Design review of an antibody Fv against a CSD domain-containing protein

The target was a protein containing a cold-shock domain (CSD), and the sequence used may represent only one domain of it.

Target sequence: MSEGTVKWFNKKKNFGFIESEGQEDIFFHGSKIVDHGFFGLQANDRVTFEVRDTPQGRQAVNVKVTGN

Starting Fv, heavy chain (HC) and light chain (LC): VH: QVQLVQSGAEVKKPGASVKVSCKASGYTFTNYDMHWVRQAPGQGLEWMGYIRIAKGRAKYNEKFRGKATMTSDTSASTAYMELSSLRSDDTAVYYCARSPPNSRAMDYWGQGTTVTVSS VL: DIVMTQSPSTLSASVGDRVTITCKASQDVVELLAWYQQKPGKAPKLLISDGDERASGVPSRFSGSGSGTEFTLTISSLQPDDFATYFCQQLMSTPFTFGQGTKLEIK

Computed backbone of the complex, before any changes:
């Protein structure tokens, strides 16, 4: 279980990146969001996630907004 | 208006170092990443790395690790790239370019700094 | 590293022509691809981000399309100002590699 902050999420294209301390920004697809909060996923939302290695590289899955 | 102004052309001998500056204006410097891209004479573009200005943390193309050092001075709204142990094949134009917080694309570029390394 | 291959390397065309430039990625880059225009002695200029999003101030005759591993830049009616070199760049994973460029020349 990893923690990070949504750097951005593009709702139209349905992908974004999570900024995590000491790591390169981590790509995620919108289909991997399991909890996006009241207004949908927003920049600077704090999230928990798991890292999966894929042919496209490291991606975040099970993305969940944590409480403020 | 957004502007990136780079330091002037440099002529160096092999083995020397050079530090290129990139002065930003017209935007909140700390909200953007600054990339460095080189272009050898008659050649294409080569991405060298970026610095996340808000964090002061650089990520390098592995090809340039140990060759390039990317830093910034937020009080001066200026990014720097230092190249060490120069060789003749480091002769190129070096560009700074920013990417916005919601994209990785480089939306504004400096005018370029020509570094010539000759014996 | 993800290798970006542009085709053609050089393209000759006339004002008013429709041209397309292709960029192929060695790995899936989703839609994280940008197109740049560069004129001699000048810095590159962003045309398209995220495969198809025109940058501010870019004329509507420029369009991008594609996803995954194959992308195109189309200029629907060439103007004199469009003769330049064009580069694609993938932005999925570091190093953020460029294609080798396509020089668009006046016929």
């Amino acid at each position: 279980m990893s923690e990070g902050t949504v750097k951005w999420f593009n709702k139209k294209k349905n992908f974004g990146f999570i900024e995590s301390e000491g790591q390169e920004d981590i790509f995620f697809h919108g289909s991997k969001i399991v909890d996006h909060g009241f207004f949908g996923l927003q920049a600077n939302d704090r999230v928990t996630f798991e890292v999966r290695d894929t042919p496209q590289g490291r991606q975040a899955v099970n993305v969940k907004v944590t409480g403020n | 208006q957004v502007q990136l102004v780079q330091s002037g052309a440099e002529v160096k001998k092999p083995g020397a170092s050079v530090k290129v500056s990139c002065k930003a204006s017209g935007y909140t410097f700390t909200n953007y990443d600054m990339h460095w891209v080189r272009q050898a004479p008659g050649q294409g573009l080569e991405w060298m790395g970026y610095i996340r200005i808000a964090k002061g943390r650089a990520k390098y193309n592995e090809k340039f690790r140990g060759k390039a050092t990317m830093t910034s001075d937020t009080s001066a709204s200026t990014a720097y790239m230092e190249l060490s142990s120069l060789r003749s094949d480091d002769t190129a134009v070096y560009y700074c370019a920013r990417s916005p917080p919601n994209s990785r694309a480089m939306d504004y570029w400096g005018q370029g700094t020509t570094v010539t390394v000759s014996s | 590293d993800i290798v970006m291959t542009q085709s053609p390397s050089t393209l000759s065309a006339s004002v008013g022509d429709r041209v397309t430039i292709t960029c192929k990625a060695s790995q899936d880059v989703v839609e994280l691809l940008a197109w740049y225009q560069q004129k001699p002695g000048k810095a590159p200029k962003l045309l398209i981000s995220d495969g198809d999003e025109r940058a501010s101030g870019v004329p509507s005759r420029f369009s991008g399309s594609g996803s995954g591993t194959e992308f195109t830049l189309t200029i629907s009616s060439l103007q004199p100002d469009d003769f330049a070199t064009y580069f694609c760049q993938q932005l999925m994973s570091t190093p953020f590699t460029f294609g080798q460029g396509t020089k668009l020349e006046i016929k």

The modelled site on the target centred on strands bearing the aromatic residues Trp8, Phe15, Phe17 and Phe27. Around them lay basic Lys7, Lys12 and Lys13, acidic Glu19, Glu24 and Asp25, and polar Asn10, Gln56 and Gln59. Numbering runs sequentially along each chain and follows no antibody scheme. Binding was never measured, and every structure and outcome here was computed. The starting Fv served as the first lead.

The first round changed HC Asn102 to Ile in CDR-H3, and the model expected binding to fall sharply. The asparagine had only grazed target Trp8, and with isoleucine the complex could not be placed reliably. So light a contact did not explain the loss, though a branched, nonpolar side chain may have suited the loop poorly. Asn102 was retained.

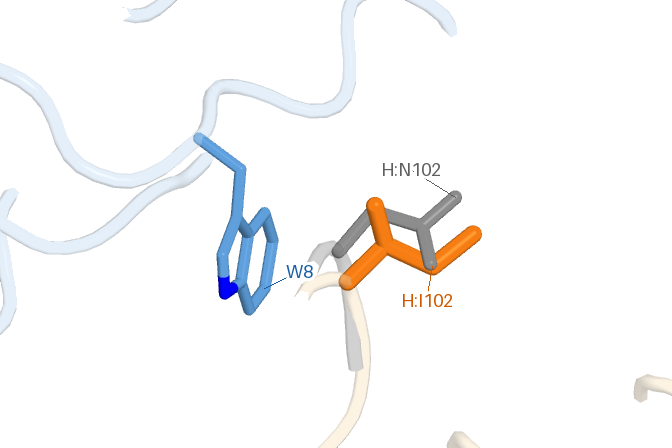
HC Asn102 to Ile is shown near target Trp8, with the old side chain in gray, the new one in orange and the target in blue. Dashes in these pictures mark polar contacts in a single prediction; the text counts only contacts that most of the models share.

LC Leu32 to Ile, in CDR-L1, left predicted binding about where it was. Both isomers rested against target Phe15, Phe17 and Phe27, which suggested that this aromatic patch accepted either shape of aliphatic side chain. The current lead kept leucine.

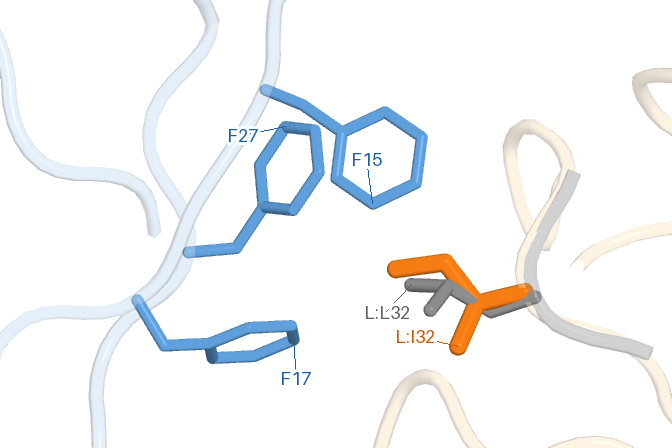
LC Leu32 to Ile is shown with target Phe15, Phe17 and Phe27.

The next mutation was HC Pro100 to Gly in CDR-H3, and the predicted outcome was an improvement. Proline had brushed target Lys7, whereas glycine made no lasting contact, and LC Asp50 stopped packing against target Lys13. These changes did not account for the gain, but a more flexible backbone may have let the loop settle more comfortably. This variant became the current lead.

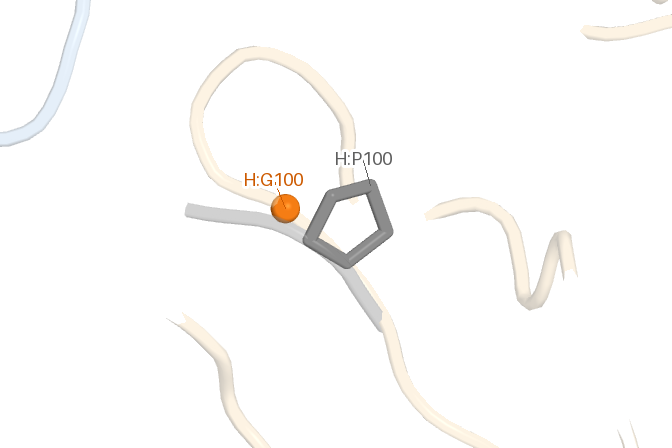
HC Pro100 to Gly is shown, with no target residue near enough to draw.

The Fv with LC Val30 to Ile, in CDR-L1, roughly matched the current lead in predicted binding. Either residue lay against target Phe27, so the extra carbon appeared to add little to an existing hydrophobic contact. Valine stayed.

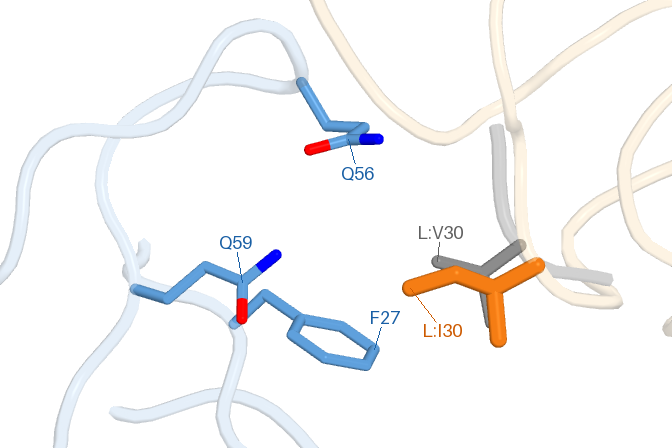
LC Val30 to Ile is shown with target Phe27, Gln56 and Gln59.

Next came LC Asp52 to Tyr in CDR-L2, which greatly worsened modelled binding. The aspartate had formed a salt bridge with target Lys13, and the tyrosine variant gave no dependable binding arrangement. Loss of the charge pair was a plausible cause, although the bulk of the ring could also have contributed. The mutation was dropped.

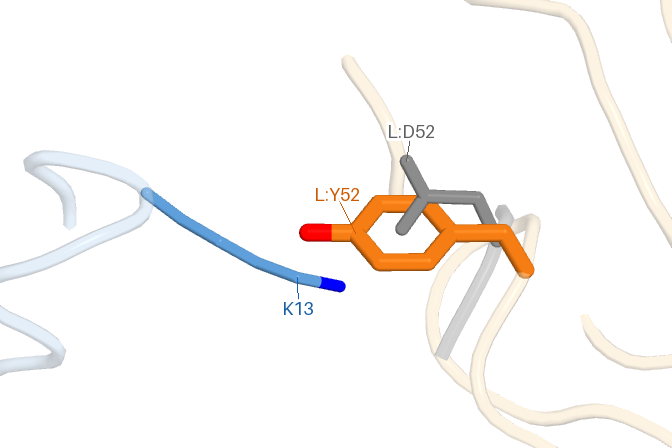
LC Asp52 to Tyr is shown with target Lys13.

LC Leu91 to Arg, in CDR-L3, was predicted to make a looser binder than the current lead. Leucine had lightly touched target Phe17, while arginine found no steady partner. Elsewhere, LC Val30 gained packing with target Phe15 and LC Asp50 with target Lys13, but LC Met92 lost its contact with target Gln56. A long, charged side chain probably fitted poorly beside the aromatic patch, and leucine was kept.

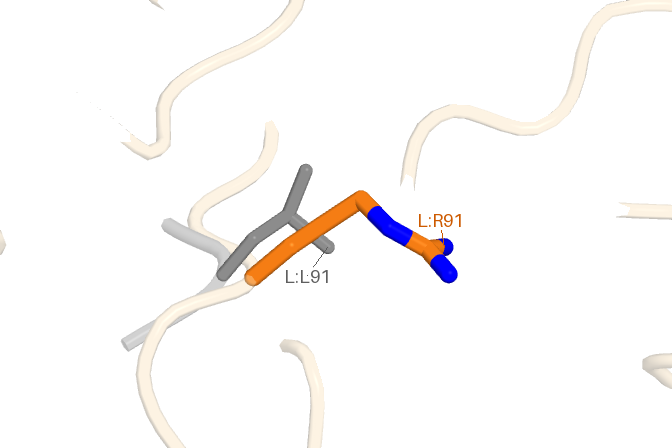
LC Leu91 to Arg is shown, with no target residue within drawing range.

For HC Asn102 to Tyr, back in CDR-H3, the model expected binding to drop steeply. Asparagine's glancing contact with target Trp8 gave way to a complex too uncertain to interpret. Taken with the isoleucine result, this suggested that the position needed the small size, polarity or backbone preferences of asparagine, despite the nearby aromatic ring. Asn102 again remained.

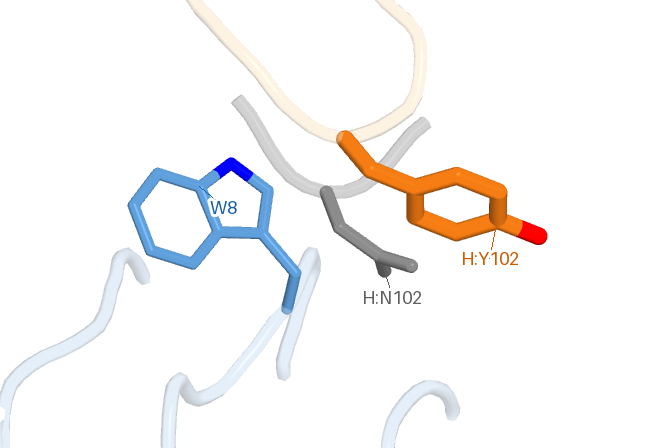
HC Asn102 to Tyr is shown with target Trp8.

HC Ser99 to Thr, at the start of CDR-H3, left computed binding essentially unchanged. Neither residue engaged the target consistently, and the loop seemed to absorb the added methyl group without benefit or cost. The mutation was not carried forward.

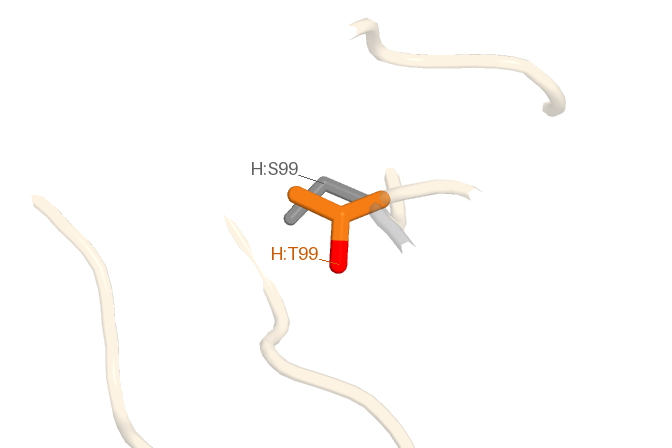
HC Ser99 to Thr is shown, with no target residue close enough to appear.

The following round changed HC Lys59 to His in CDR-H2, and the result was a rise in predicted binding. Lysine had both leaned against target Glu24 and formed a salt bridge with it, while histidine kept only the packing. The contacts alone did not explain why this helped. Exposed salt bridges often contribute little, and a compact ring may have met the glutamate at a lower cost in flexibility. His59 joined Gly100 in the current lead.

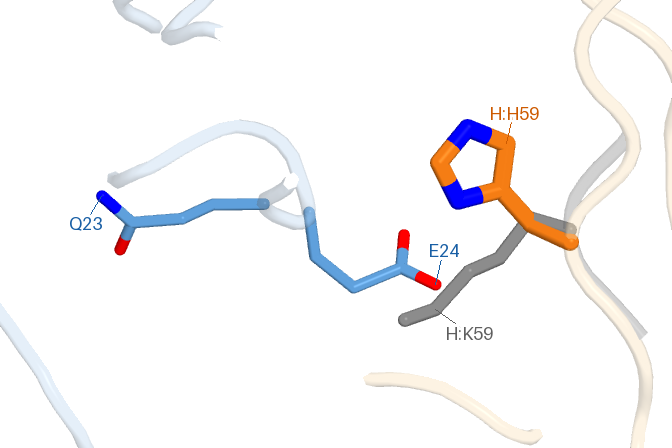
HC Lys59 to His is shown with target Gln23 and Glu24.

The Fv with LC Met92 to Ser, in CDR-L3, fell far short of the current lead in predicted binding. Methionine had rested against target Phe27, and with serine the model could not settle on a bound structure. A short, polar side chain was probably unable to replace methionine's nonpolar contact with the ring. Met92 was retained.

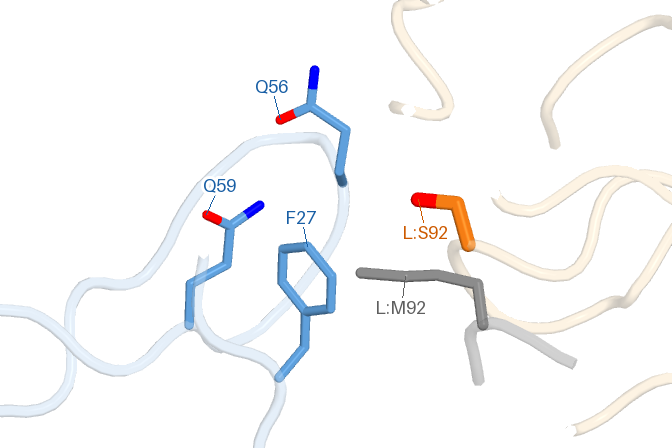
LC Met92 to Ser is shown with target Phe27, Gln56 and Gln59.

Then came LC Glu31 to Tyr in CDR-L1, which had little effect on expected binding. A salt bridge with target Lys13 was exchanged for packing against target Lys13 and Phe15. HC Arg57 gained packing and a hydrogen bond at the backbone of target Gly22, and LC Glu53 gained a hydrogen bond to target Asn10. Meanwhile, LC Asp28 lost its hydrogen bond and packing with target Gln56, and LC Glu53 no longer lay against target Lys13. The gains and losses apparently balanced, and the current lead kept glutamate.

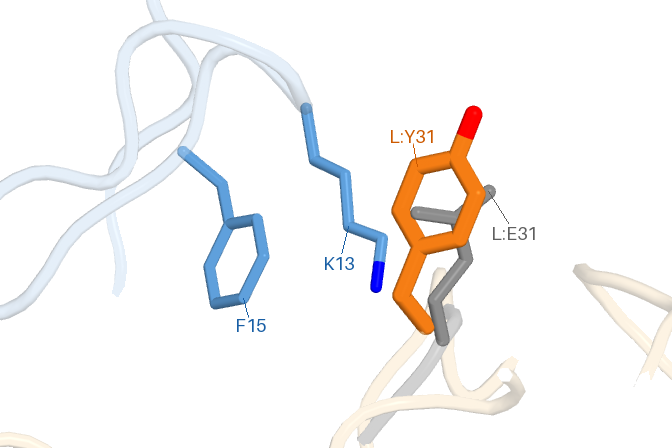
LC Glu31 to Tyr is shown with target Lys13 and Phe15.

HC Arg104 to Met, in CDR-H3, was predicted to give a much looser binder. Arginine had pressed against target Phe17, whereas methionine only skimmed target Lys7, Trp8 and Phe17. HC Asp33 gained a salt bridge with target Lys7 and HC Tyr50 a hydrogen bond to target Asp25, but HC Arg52 lost its salt bridge with that same aspartate. Arginine's flat, cationic end group suits aromatic rings, and hydrophobicity alone seemed a poor substitute. Arg104 stayed.

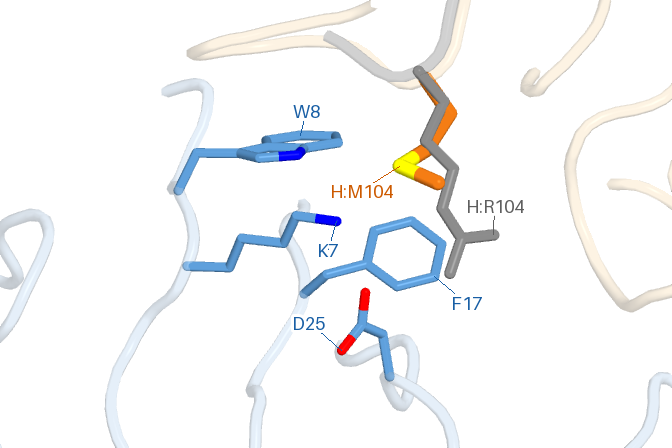
HC Arg104 to Met is shown with target Lys7, Trp8, Phe17 and Asp25.

For HC Asn31 to Asp in CDR-H1, the model expected binding to hold. Both residues made only marginal contact with target Lys7, and the new charge formed no salt bridge, perhaps because it sat too far toward the edge of the interface. Asparagine was kept.

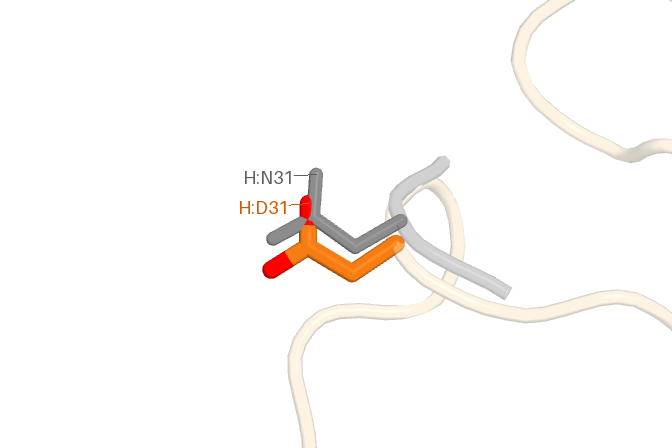
HC Asn31 to Asp is shown, with no target residue near enough to draw.

HC Pro101 to Asp, in CDR-H3, strengthened predicted binding. Proline had grazed target Lys7 and Trp8, and aspartate had no persistent target contact of its own. However, HC Asn102 gained a backbone hydrogen bond with target Asn10, and HC Asp33 formed a salt bridge with target Lys7 while also nearing the like charge of target Asp25. The benefit was therefore probably indirect, arising from a shift in the loop and its neighbours. Asp101 was carried into the current lead.

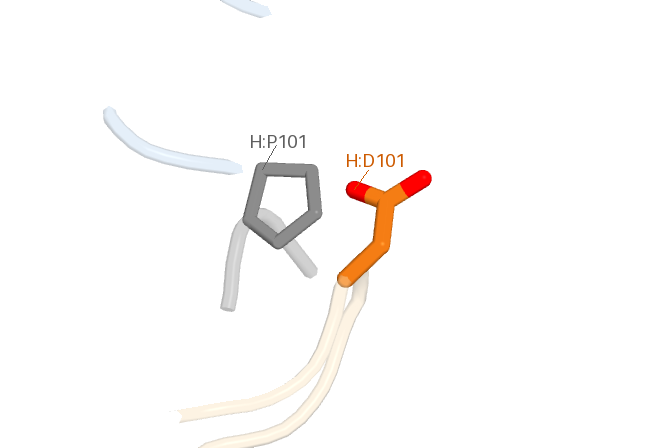
HC Pro101 to Asp is shown with the old binder laid onto the new pose and no target residue close enough to draw.

Another round changed HC Asp33 to Asn in CDR-H1, and the outcome was a large decline in predicted binding. Aspartate had paired with target Lys7 while sitting near target Asp25, and the asparagine variant could not be positioned with confidence. Because the side chains are nearly the same size, the result pointed to charge, with attraction to the lysine apparently outweighing repulsion from the nearby acid. Asp33 remained.

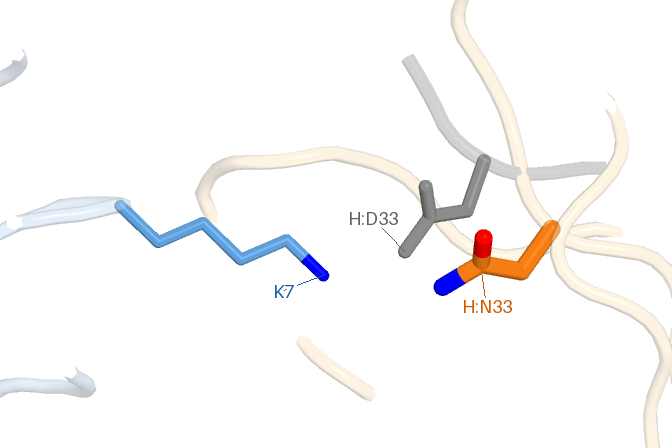
HC Asp33 to Asn is shown with target Lys7.

The Fv with LC Glu53 to Arg, in CDR-L2, was predicted to bind far less well than the current lead. Glutamate had lain along target Lys12 and Lys13 and formed a salt bridge with Lys12. Arginine held no steady contact, and HC Asn102 also lost its backbone hydrogen bond and packing with target Asn10. A positive charge facing these lysines was probably repelled, with effects that reached CDR-H3. The mutation was discarded.

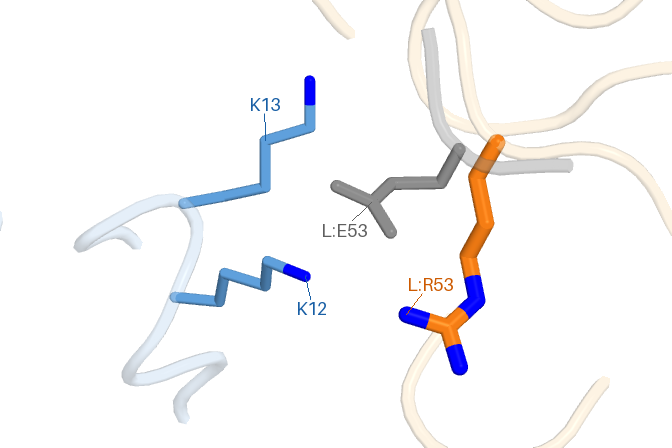
LC Glu53 to Arg is shown with target Lys12 and Lys13.

The best design of the series combined HC Lys59 to His, HC Pro100 to Gly and HC Pro101 to Asp with an unchanged LC. It ranked far above the starting Fv in predicted binding, and its interface was modelled with confidence.

Final Fv: VH: QVQLVQSGAEVKKPGASVKVSCKASGYTFTNYDMHWVRQAPGQGLEWMGYIRIAKGRAHYNEKFRGKATMTSDTSASTAYMELSSLRSDDTAVYYCARSGDNSRAMDYWGQGTTVTVSS VL: DIVMTQSPSTLSASVGDRVTITCKASQDVVELLAWYQQKPGKAPKLLISDGDERASGVPSRFSGSGSGTEFTLTISSLQPDDFATYFCQQLMSTPFTFGQGTKLEIK

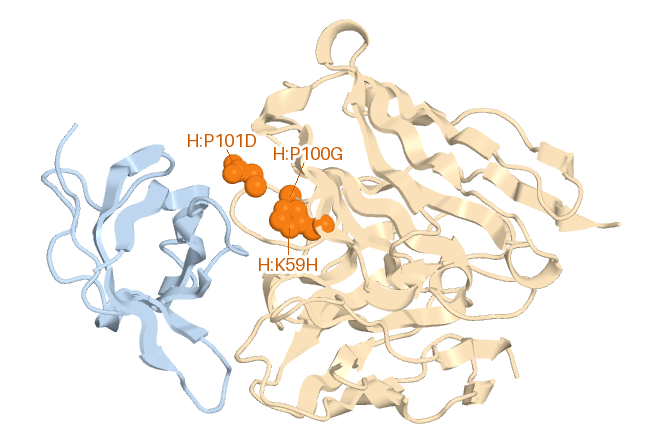
The whole final complex is shown with the target in pale blue, the binder in pale orange and the side chains that differ from the start as orange spheres.

Overall, the predictions favored a binder that covered the target's aromatic patch and met the surrounding lysines with acids. On the patch, they favored leucine or isoleucine at LC 32 against target Phe15, Phe17 and Phe27, valine or isoleucine at LC 30 and methionine at LC 92 against target Phe27, and arginine at HC 104 against target Phe17. For the lysines, they favored HC Asp33 at target Lys7, LC Asp52 at target Lys13 and LC Glu53 at target Lys12, while LC 31 accepted either glutamate or tyrosine. Histidine was preferred to lysine at HC 59 and formed a hydrogen bond with target Glu24 in the final model. HC Arg52, LC Asp28 and LC Asp50 also made polar contacts, with target Glu19, Gln56 and Lys13 respectively, but were never varied.

In CDR-H3, the predictions preferred glycine at HC 100 and aspartate at HC 101 to proline, although neither held the target directly, and they favored keeping HC Asn102 beside target Asn10. They argued against larger, more hydrophobic residues at HC 102, methionine at HC 104, a small polar residue at LC 92, arginine at LC 91, and removing or reversing the negative charge at HC 33, LC 52 or LC 53.